# Nanobody substitutions against prolyl aminopeptidase

The target is prolyl aminopeptidase.

Target sequence: MAEVVTRDGVVEYTFVEGDVSLAPLVFVHGGTGSVATWNRFPRLLAARTGRRALLFSRLGNGFSSPLKAPRTSRYVHEEGQERLPELLDLLGVQRPVVVGHSDGGSMALLYASVRPVEAVVALGPHLYCEESTVRGVRAARTSFDAGGAFAKRVALVHANPRLVVQGWSDVWLSPEFGDWSIEGDVEVEAPVLLIQGDQDEYGSLRQLDAAERVLRGPVRREVIEGGGHYQHMAEEPERLVEIIGAFLAEHADSHAAGKAQV

Starting nanobody, numbered sequentially along the chain: QVQLVQSGGGLVQAGGSLRLSCAASVRTFSRYDMGWYRQAPGKQRELVADIIVDGTTSYADSGKGRFTISRDNAKNTVYLQMNRLKPEDTAVYYCHAVHVFELFGTAWGQGTQVTVSS

Predicted complex (target, then binder):
Amino acid sequence: MAEVVTRDGVVEYTFVEGDVSLAPLVFVHGGTGSVATWNRFPRLLAARTGRRALLFSRLGNGFSSPLKAPRTSRYVHEEGQERLPELLDLLGVQRPVVVGHSDGGSMALLYASVRPVEAVVALGPHLYCEESTVRGVRAARTSFDAGGAFAKRVALVHANPRLVVQGWSDVWLSPEFGDWSIEGDVEVEAPVLLIQGDQDEYGSLRQLDAAERVLRGPVRREVIEGGGHYQHMAEEPERLVEIIGAFLAEHADSHAAGKAQV
Amino acid sequence: QVQLVQSGGGLVQAGGSLRLSCAASVRTFSRYDMGWYRQAPGKQRELVADIIVDGTTSYADSGKGRFTISRDNAKNTVYLQMNRLKPEDTAVYYCHAVHVFELFGTAWGQGTQVTVSS
């Protein structure tokens, strides 16, 4: 595990080895995620695609520096369009494949709206705040506050588990966030793969409908029958790995590397 | 999404017993840590007992020695046997599931009222 100093704090990260001539994968975790919460999924996808993979924990999550102030209603934009660009510039990552989960999927789409990408893979993304999203966030907050097995497992993957859960849930549960949407802010020409389980407890398939209405380039939609919000954490994620690998093979740019140098 | 359907509960005199049941609508029930929680009016929801996938149990002090959690993976069901009930045990009881691999894949049951009269 390595660290890099950004203007707002220290970010933990790691690279999975791969072919430097291919655009790297960049994994953007969800609201309660970290490097650790991806389980085996990034290594399997990196192996399937031959690509390098960057994993990192956003500030406030995992073992990255804590946030200096509470998250605001703009945090998804701030992460996708300010912090992620800075991080990737510092690490020399250009034109990546961005793989984002949940609000990290939202951040991936926002990043791709302001920076070149080879593709976006959005796993259960949010385009707008939905009643099912609020219910899911409230259920997770209740699970954490109750102090049982869930809270103990969350504490294994974060330096500041209470700040992670409270900071994320305080935003999504606020009345102000009920009108939150990125639909007007997504301007993506790159290929996008949208993946969602039809049993996703944090959002309906209307999230994918919203994404398809605003995306400008090639779009592929994959709905996983019986799948929930956290399919990438599954014990056997091979179907998800194959779906993504096949999509990237179809849309790969053979002369694009993650570091196009002059 | 996991759906949890609870049964049991009701009104009982102090010193009595109740057995709560919670049935899960999943094929992979054996992959879930299960727990029972309770919430009295004006209080936060608190752990009563849990049973993880390897069968290990733990209990909150308030019910230790009186309450027993168990699971039947063939029936996708977790139970809470409550003996020697006290008026202080009066609360809404909730079943909870946590997936061992999908860390944030959690679900709550609908709640069951337990009322213990003096």

All structures and outcomes here are computed rather than measured, with each substitution judged by how a structure prediction model rates the interface.

## Step 1: G105N

G105, in the binder's CDR3, only grazes target E201 and Y230. What happens when it becomes asparagine?

Result: The substitution is predicted to be beneficial, and this design becomes the current lead. N105 itself only brushes target Y230. Nearby, binder L103 leaves target M233 and settles against F150 and V154. Asparagine allows fewer backbone conformations than glycine, so the benefit may come from a change in loop shape.

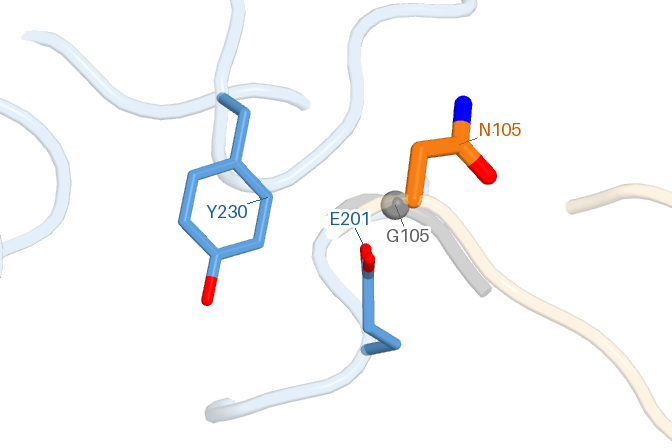
G105N beside target E201 and Y230, with the old side chain in gray, the new one in orange and target residues in blue. These views use one predicted model apiece and draw its polar contacts as dashes; the text follows the consensus of the predictions, so the two can differ.

## Step 2: H96Y

Binder H96, at the base of CDR3, hydrogen bonds to S143 on a target helix. How does tyrosine, a longer polar aromatic, compare?

Result: The design ranks far worse, and the current lead is kept. The model cannot place the complex with confidence, so there are no reliable new contacts to describe. Tyrosine's hydroxyl lies farther from the backbone than histidine's ring nitrogens, which may make it a poor match for this partner.

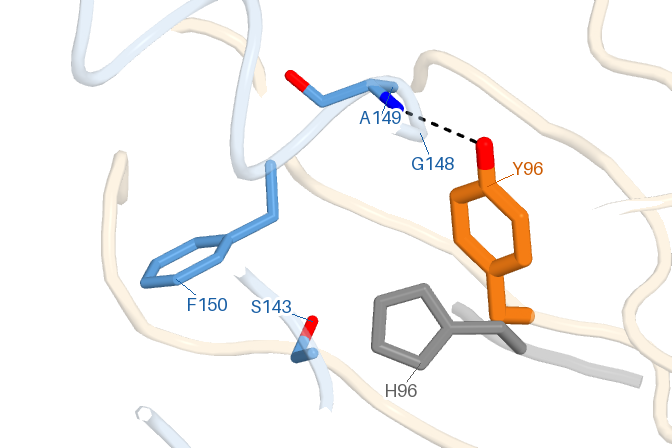
H96Y with target S143, G148, A149 and F150.

## Step 3: V100W

In the binder's CDR3, V100 rests against target R153. What is the effect of a much larger tryptophan?

Result: Predicted binding is weaker, so V100 stays. W100 makes a backbone hydrogen bond to target R153 and lies against E235, while binder F101 gains target N39 and A234. However, binder F104 loses target V154, and binder L47 loses target G148. The large ring may shift the nanobody at a cost that its new contacts do not repay.

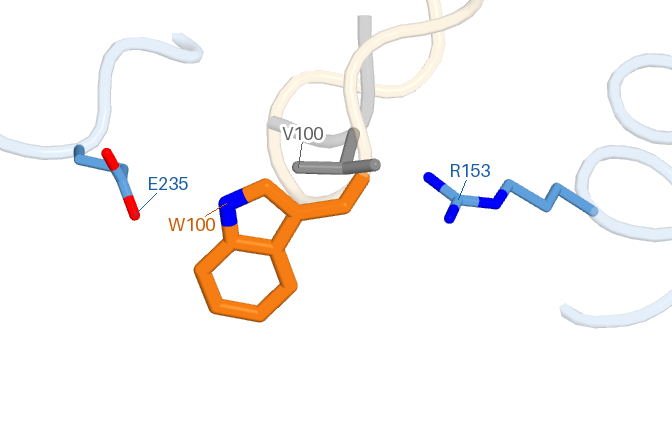
V100W with target R153 and E235.

## Step 4: H96S

The current lead still has the hydrogen bond from binder H96 to target S143. What does a small serine do in this position?

Result: The predicted effect is strongly negative, and H96 is retained. Again, no dependable binding arrangement emerges. Both a larger and a smaller hydroxyl-bearing residue fare badly, which suggests that histidine's particular reach and shape matter, whether for meeting target S143 or for supporting CDR3.

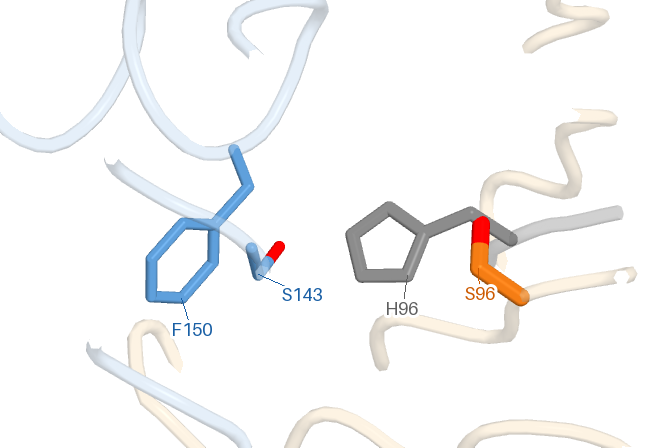
H96S with target S143 and F150.

## Step 5: R31S

R31, in the binder's CDR1, forms a salt bridge with E235 on a target loop. What follows from replacing it with uncharged serine?

Result: The substitution is predicted to be neutral, and the current lead is unchanged. S31 has no persistent contact with the target, so the salt bridge appears dispensable. Such pairs often contribute little when water can solvate both charges.

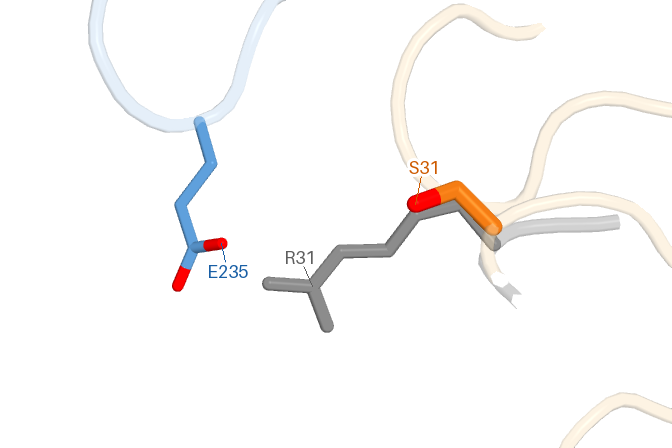
R31S with target E235.

## Step 6: F101L + F104G

Binder F101 hydrogen bonds through its backbone to target N39 and lies against E235. Binder F104 sits among target T32, F150, V154, Y230 and M233. How does the design fare with leucine and glycine in place of these CDR3 rings?

Result: It ranks far better and becomes the current lead, carrying both substitutions. L101 keeps both of F101's interactions, while G104 only skims target F150, Y202 and Y230. Binder V98 gains target A149, and binder V100 gains a backbone hydrogen bond to target R153, although binder L47 loses target G148.

Despite its many neighbors, the ring at 104 may have crowded the site, and glycine may let the loop settle. Because the substitutions arrive together, neither can be given the credit alone.

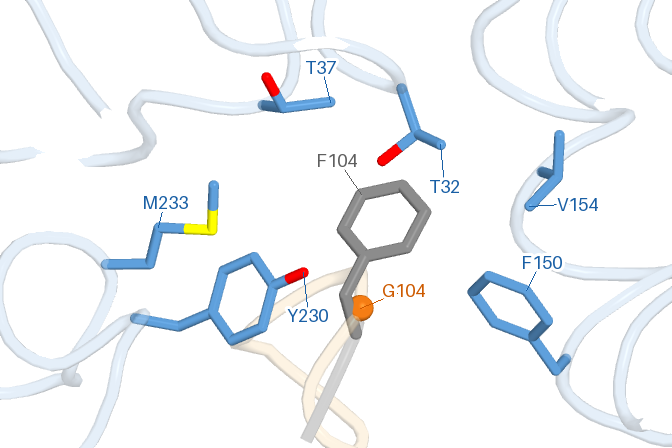
F104G with target T32, T37, F150, V154, Y230 and M233.

## Step 7: L101R + E102Q

Binder L101 has a backbone hydrogen bond to target N39 and touches E235, while binder E102 lies against target Y230, M233 and A234. What happens when the first gains a positive charge and the second loses its negative one?

Result: The pair is inferior by the score and is not carried forward. R101 keeps the backbone bond but loses target E235, forming no salt bridge despite the opposite charge. Q102 keeps target M233 and A234 but loses Y230, and binder W108 gains target A139. The lost packing may explain the decline, but this step cannot divide it between the substitutions.

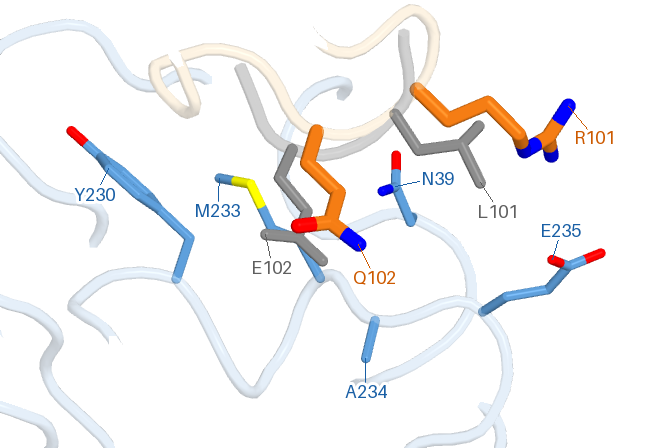
L101R + E102Q with target N39, Y230, M233, A234 and E235.

## Step 8: E102Q

Binder E102 contacts target Y230, M233 and A234. What does glutamine, similar in shape but uncharged, do on its own?

Result: It is predicted to be deleterious, so E102 remains. Q102 touches the same target residues, and binder D50 even gains a salt bridge with target K152. The contacts do not explain the decline. This substitution could account for at least part of step 7's outcome, leaving arginine's effect uncertain.

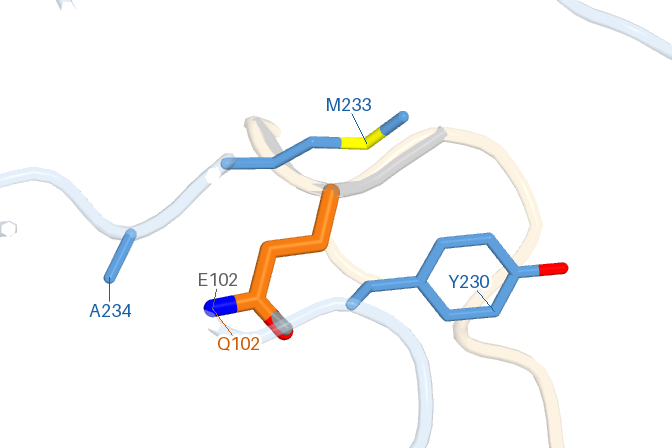
E102Q with target Y230, M233 and A234.

## Step 9: T106V

T106, late in the binder's CDR3, rests on F150 of a target helix. What comes of exchanging its hydroxyl for a methyl group?

Result: Predicted binding is stronger, and V106 joins the current lead. Valine keeps target F150 and adds A139 and S143, while binder W108 also gains target A139. Threonine and valine have nearly the same shape, so the likely explanation is that a nonpolar group better suits the surface formed by target A139 and F150.

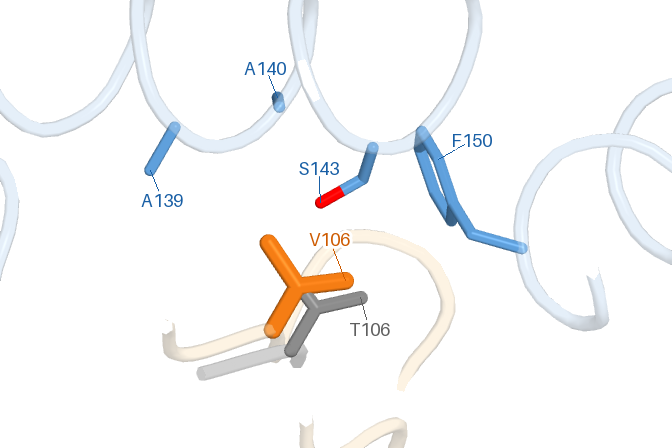
T106V with target A139, A140, S143 and F150.

## Step 10: L103Y + G104K

Binder L103 nestles against target F150, R153 and V154, and binder G104 makes only glancing contact with target F150, Y202 and Y230. How do the larger tyrosine and lysine compare?

Result: The design ranks far worse, and both substitutions are dropped. Y103 keeps leucine's partners and adds target T37 and M233. K104 reaches target T32, T37 and Y230, and binder L47 regains target G148. More contact is therefore no guarantee of a better prediction. The added bulk may crowd the loop, or lysine's charge may be poorly solvated, but the two effects are not separated.

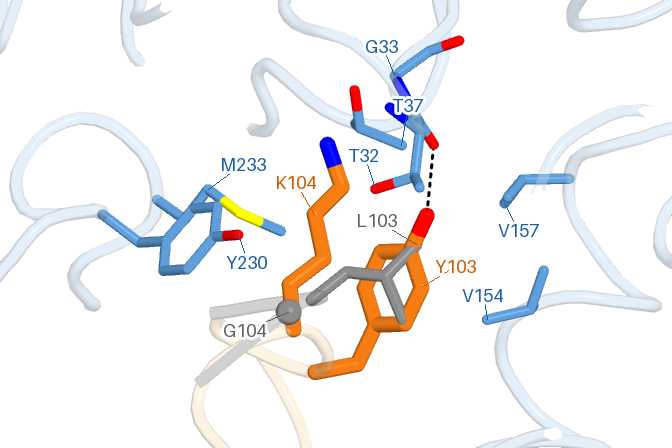
L103Y + G104K with target T32, G33, T37, V154, V157, Y230 and M233.

## Step 11: V98A

Binder V98, in CDR3, leans on target F150. What is the effect of trimming it to alanine?

Result: The predicted effect is positive, and this design becomes the current lead. A98 still touches target F150. Binder D33 now meets target A149, binder D50 hydrogen bonds to that residue's backbone, and binder L47 contacts target G148. Binder V100 loses its backbone bond to target R153. The smaller side chain plausibly lets this face of the nanobody sit closer to the target.

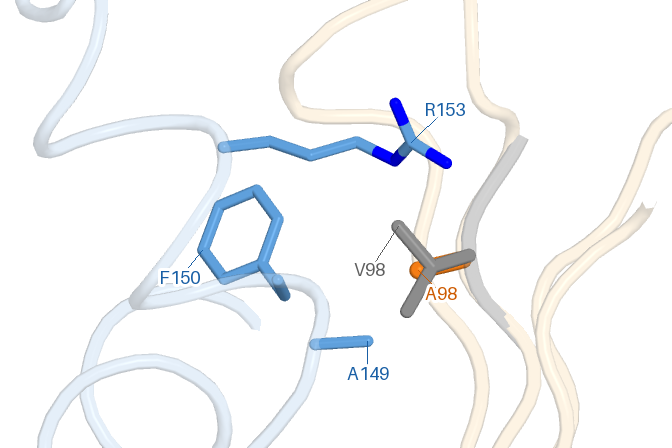
V98A with target A149, F150 and R153.

## Step 12: E102Q

Binder E102 still lies against target Y230, M233 and A234. How does glutamine fare now that the current lead includes V106 and A98?

Result: The design ranks about the same, and E102 is kept. Q102 holds target Y230 and M233 and hydrogen bonds to the M233 backbone, but loses A234. Binder L103 gains a backbone bond to target T32 and loses F150. Binder N105 gains target Y230, while binder L101 loses target N39 and E235.

These changes may roughly cancel. The comparison with step 8 suggests that a substitution's effect depends on the surrounding sequence.

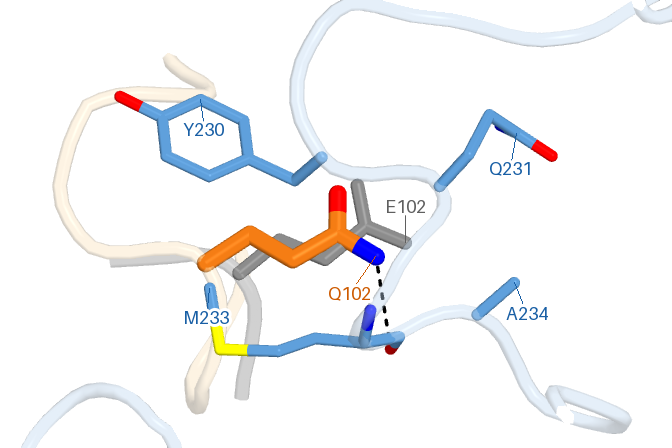
E102Q with target Y230, Q231, M233 and A234.

## Step 13: L101M

Binder L101 bonds through its backbone to target N39 and rests against E235. What changes with the longer, unbranched methionine?

Result: Predicted binding is essentially unchanged, so L101 stays. M101 preserves both interactions and adds packing against target N39. The hydrogen bond uses the binder's main chain, which may explain why these two nonpolar side chains serve about equally well.

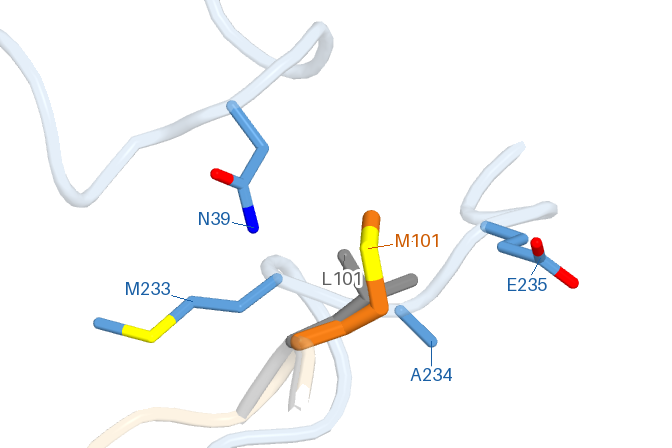
L101M with target N39, M233, A234 and E235.

## Step 14: R31E + V106I

Binder R31 pairs with target E235, and binder V106 touches target A139, S143 and F150. What follows from reversing the first residue's charge and lengthening the second?

Result: Together they are predicted to be neutral, and neither is adopted. E31 places a negative charge near target E235. I106 keeps target A139 and F150 but trades S143 for A140. Opposing effects could be canceling, although step 5 also suggests that binder position 31 matters little.

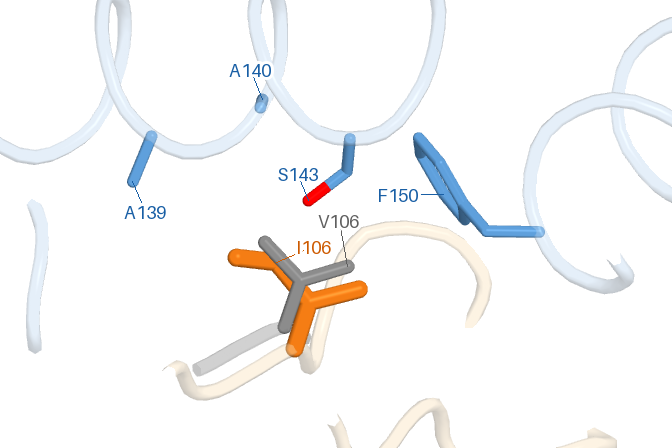
V106I with target A139, A140, S143 and F150.

## Step 15: G104S

In the current lead, binder G104 makes a backbone hydrogen bond to target Y202. What happens when it gains serine's small polar side chain?

Result: Predicted binding is weaker, and G104 is retained. S104 keeps that bond and adds another to target T32. Binder Y37 bonds to the backbone of target G147, and binder N105 gains target Y230. However, binder L101 loses target N39 and E235, and binder E102 loses target A234. Even a small side chain seems to displace the preceding stretch of CDR3, consistent with steps 6 and 10.

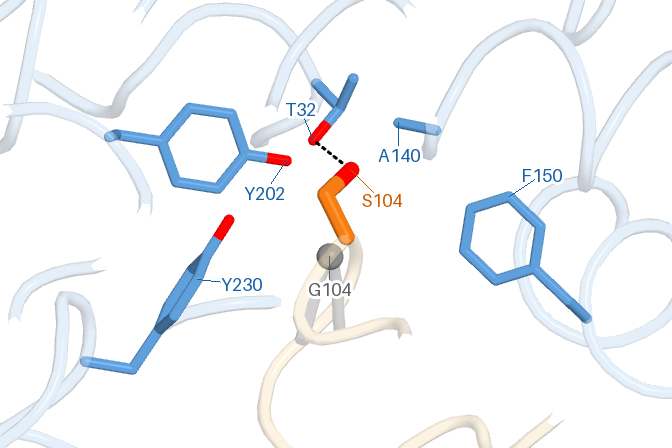
G104S with target T32, A140, F150, Y202 and Y230.

## The final design and what the target favors

The best design comes from step 11 and carries V98A + F101L + F104G + G105N + T106V. It ranks far better than the starting nanobody, and its interface is predicted with confidence.

Final sequence: QVQLVQSGGGLVQAGGSLRLSCAASVRTFSRYDMGWYRQAPGKQRELVADIIVDGTTSYADSGKGRFTISRDNAKNTVYLQMNRLKPEDTAVYYCHAAHVLELGNVAWGQGTQVTVSS

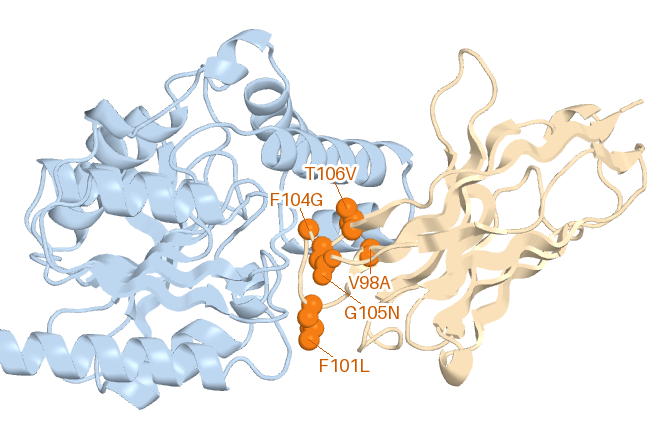
The final complex, with the target in pale blue, the binder in pale orange and side chains that differ from the start as orange spheres.

The predictions favor compact nonpolar side chains around target F150: alanine at binder position 98, leucine at 103 and valine at 106. They also favor keeping binder H96 opposite target S143, and valine over tryptophan at binder position 100, beside target R153. Binder W108 against target A139, T142 and S143, and the salt bridge from binder D33 to target R153, also support the modelled interface, though neither is tested by substitution.

Toward the target's loops, the predictions favor glycine at binder position 104, with its backbone bonded to target Y202, and asparagine over glycine at 105. Leucine or methionine suits binder position 101, and glutamate at 102 matches or outranks glutamine. The charge at binder position 31 appears to matter little.

The changes to avoid, by these predictions, are tyrosine or serine at binder position 96 and added bulk at 100 or 104, even when that bulk brings new contacts.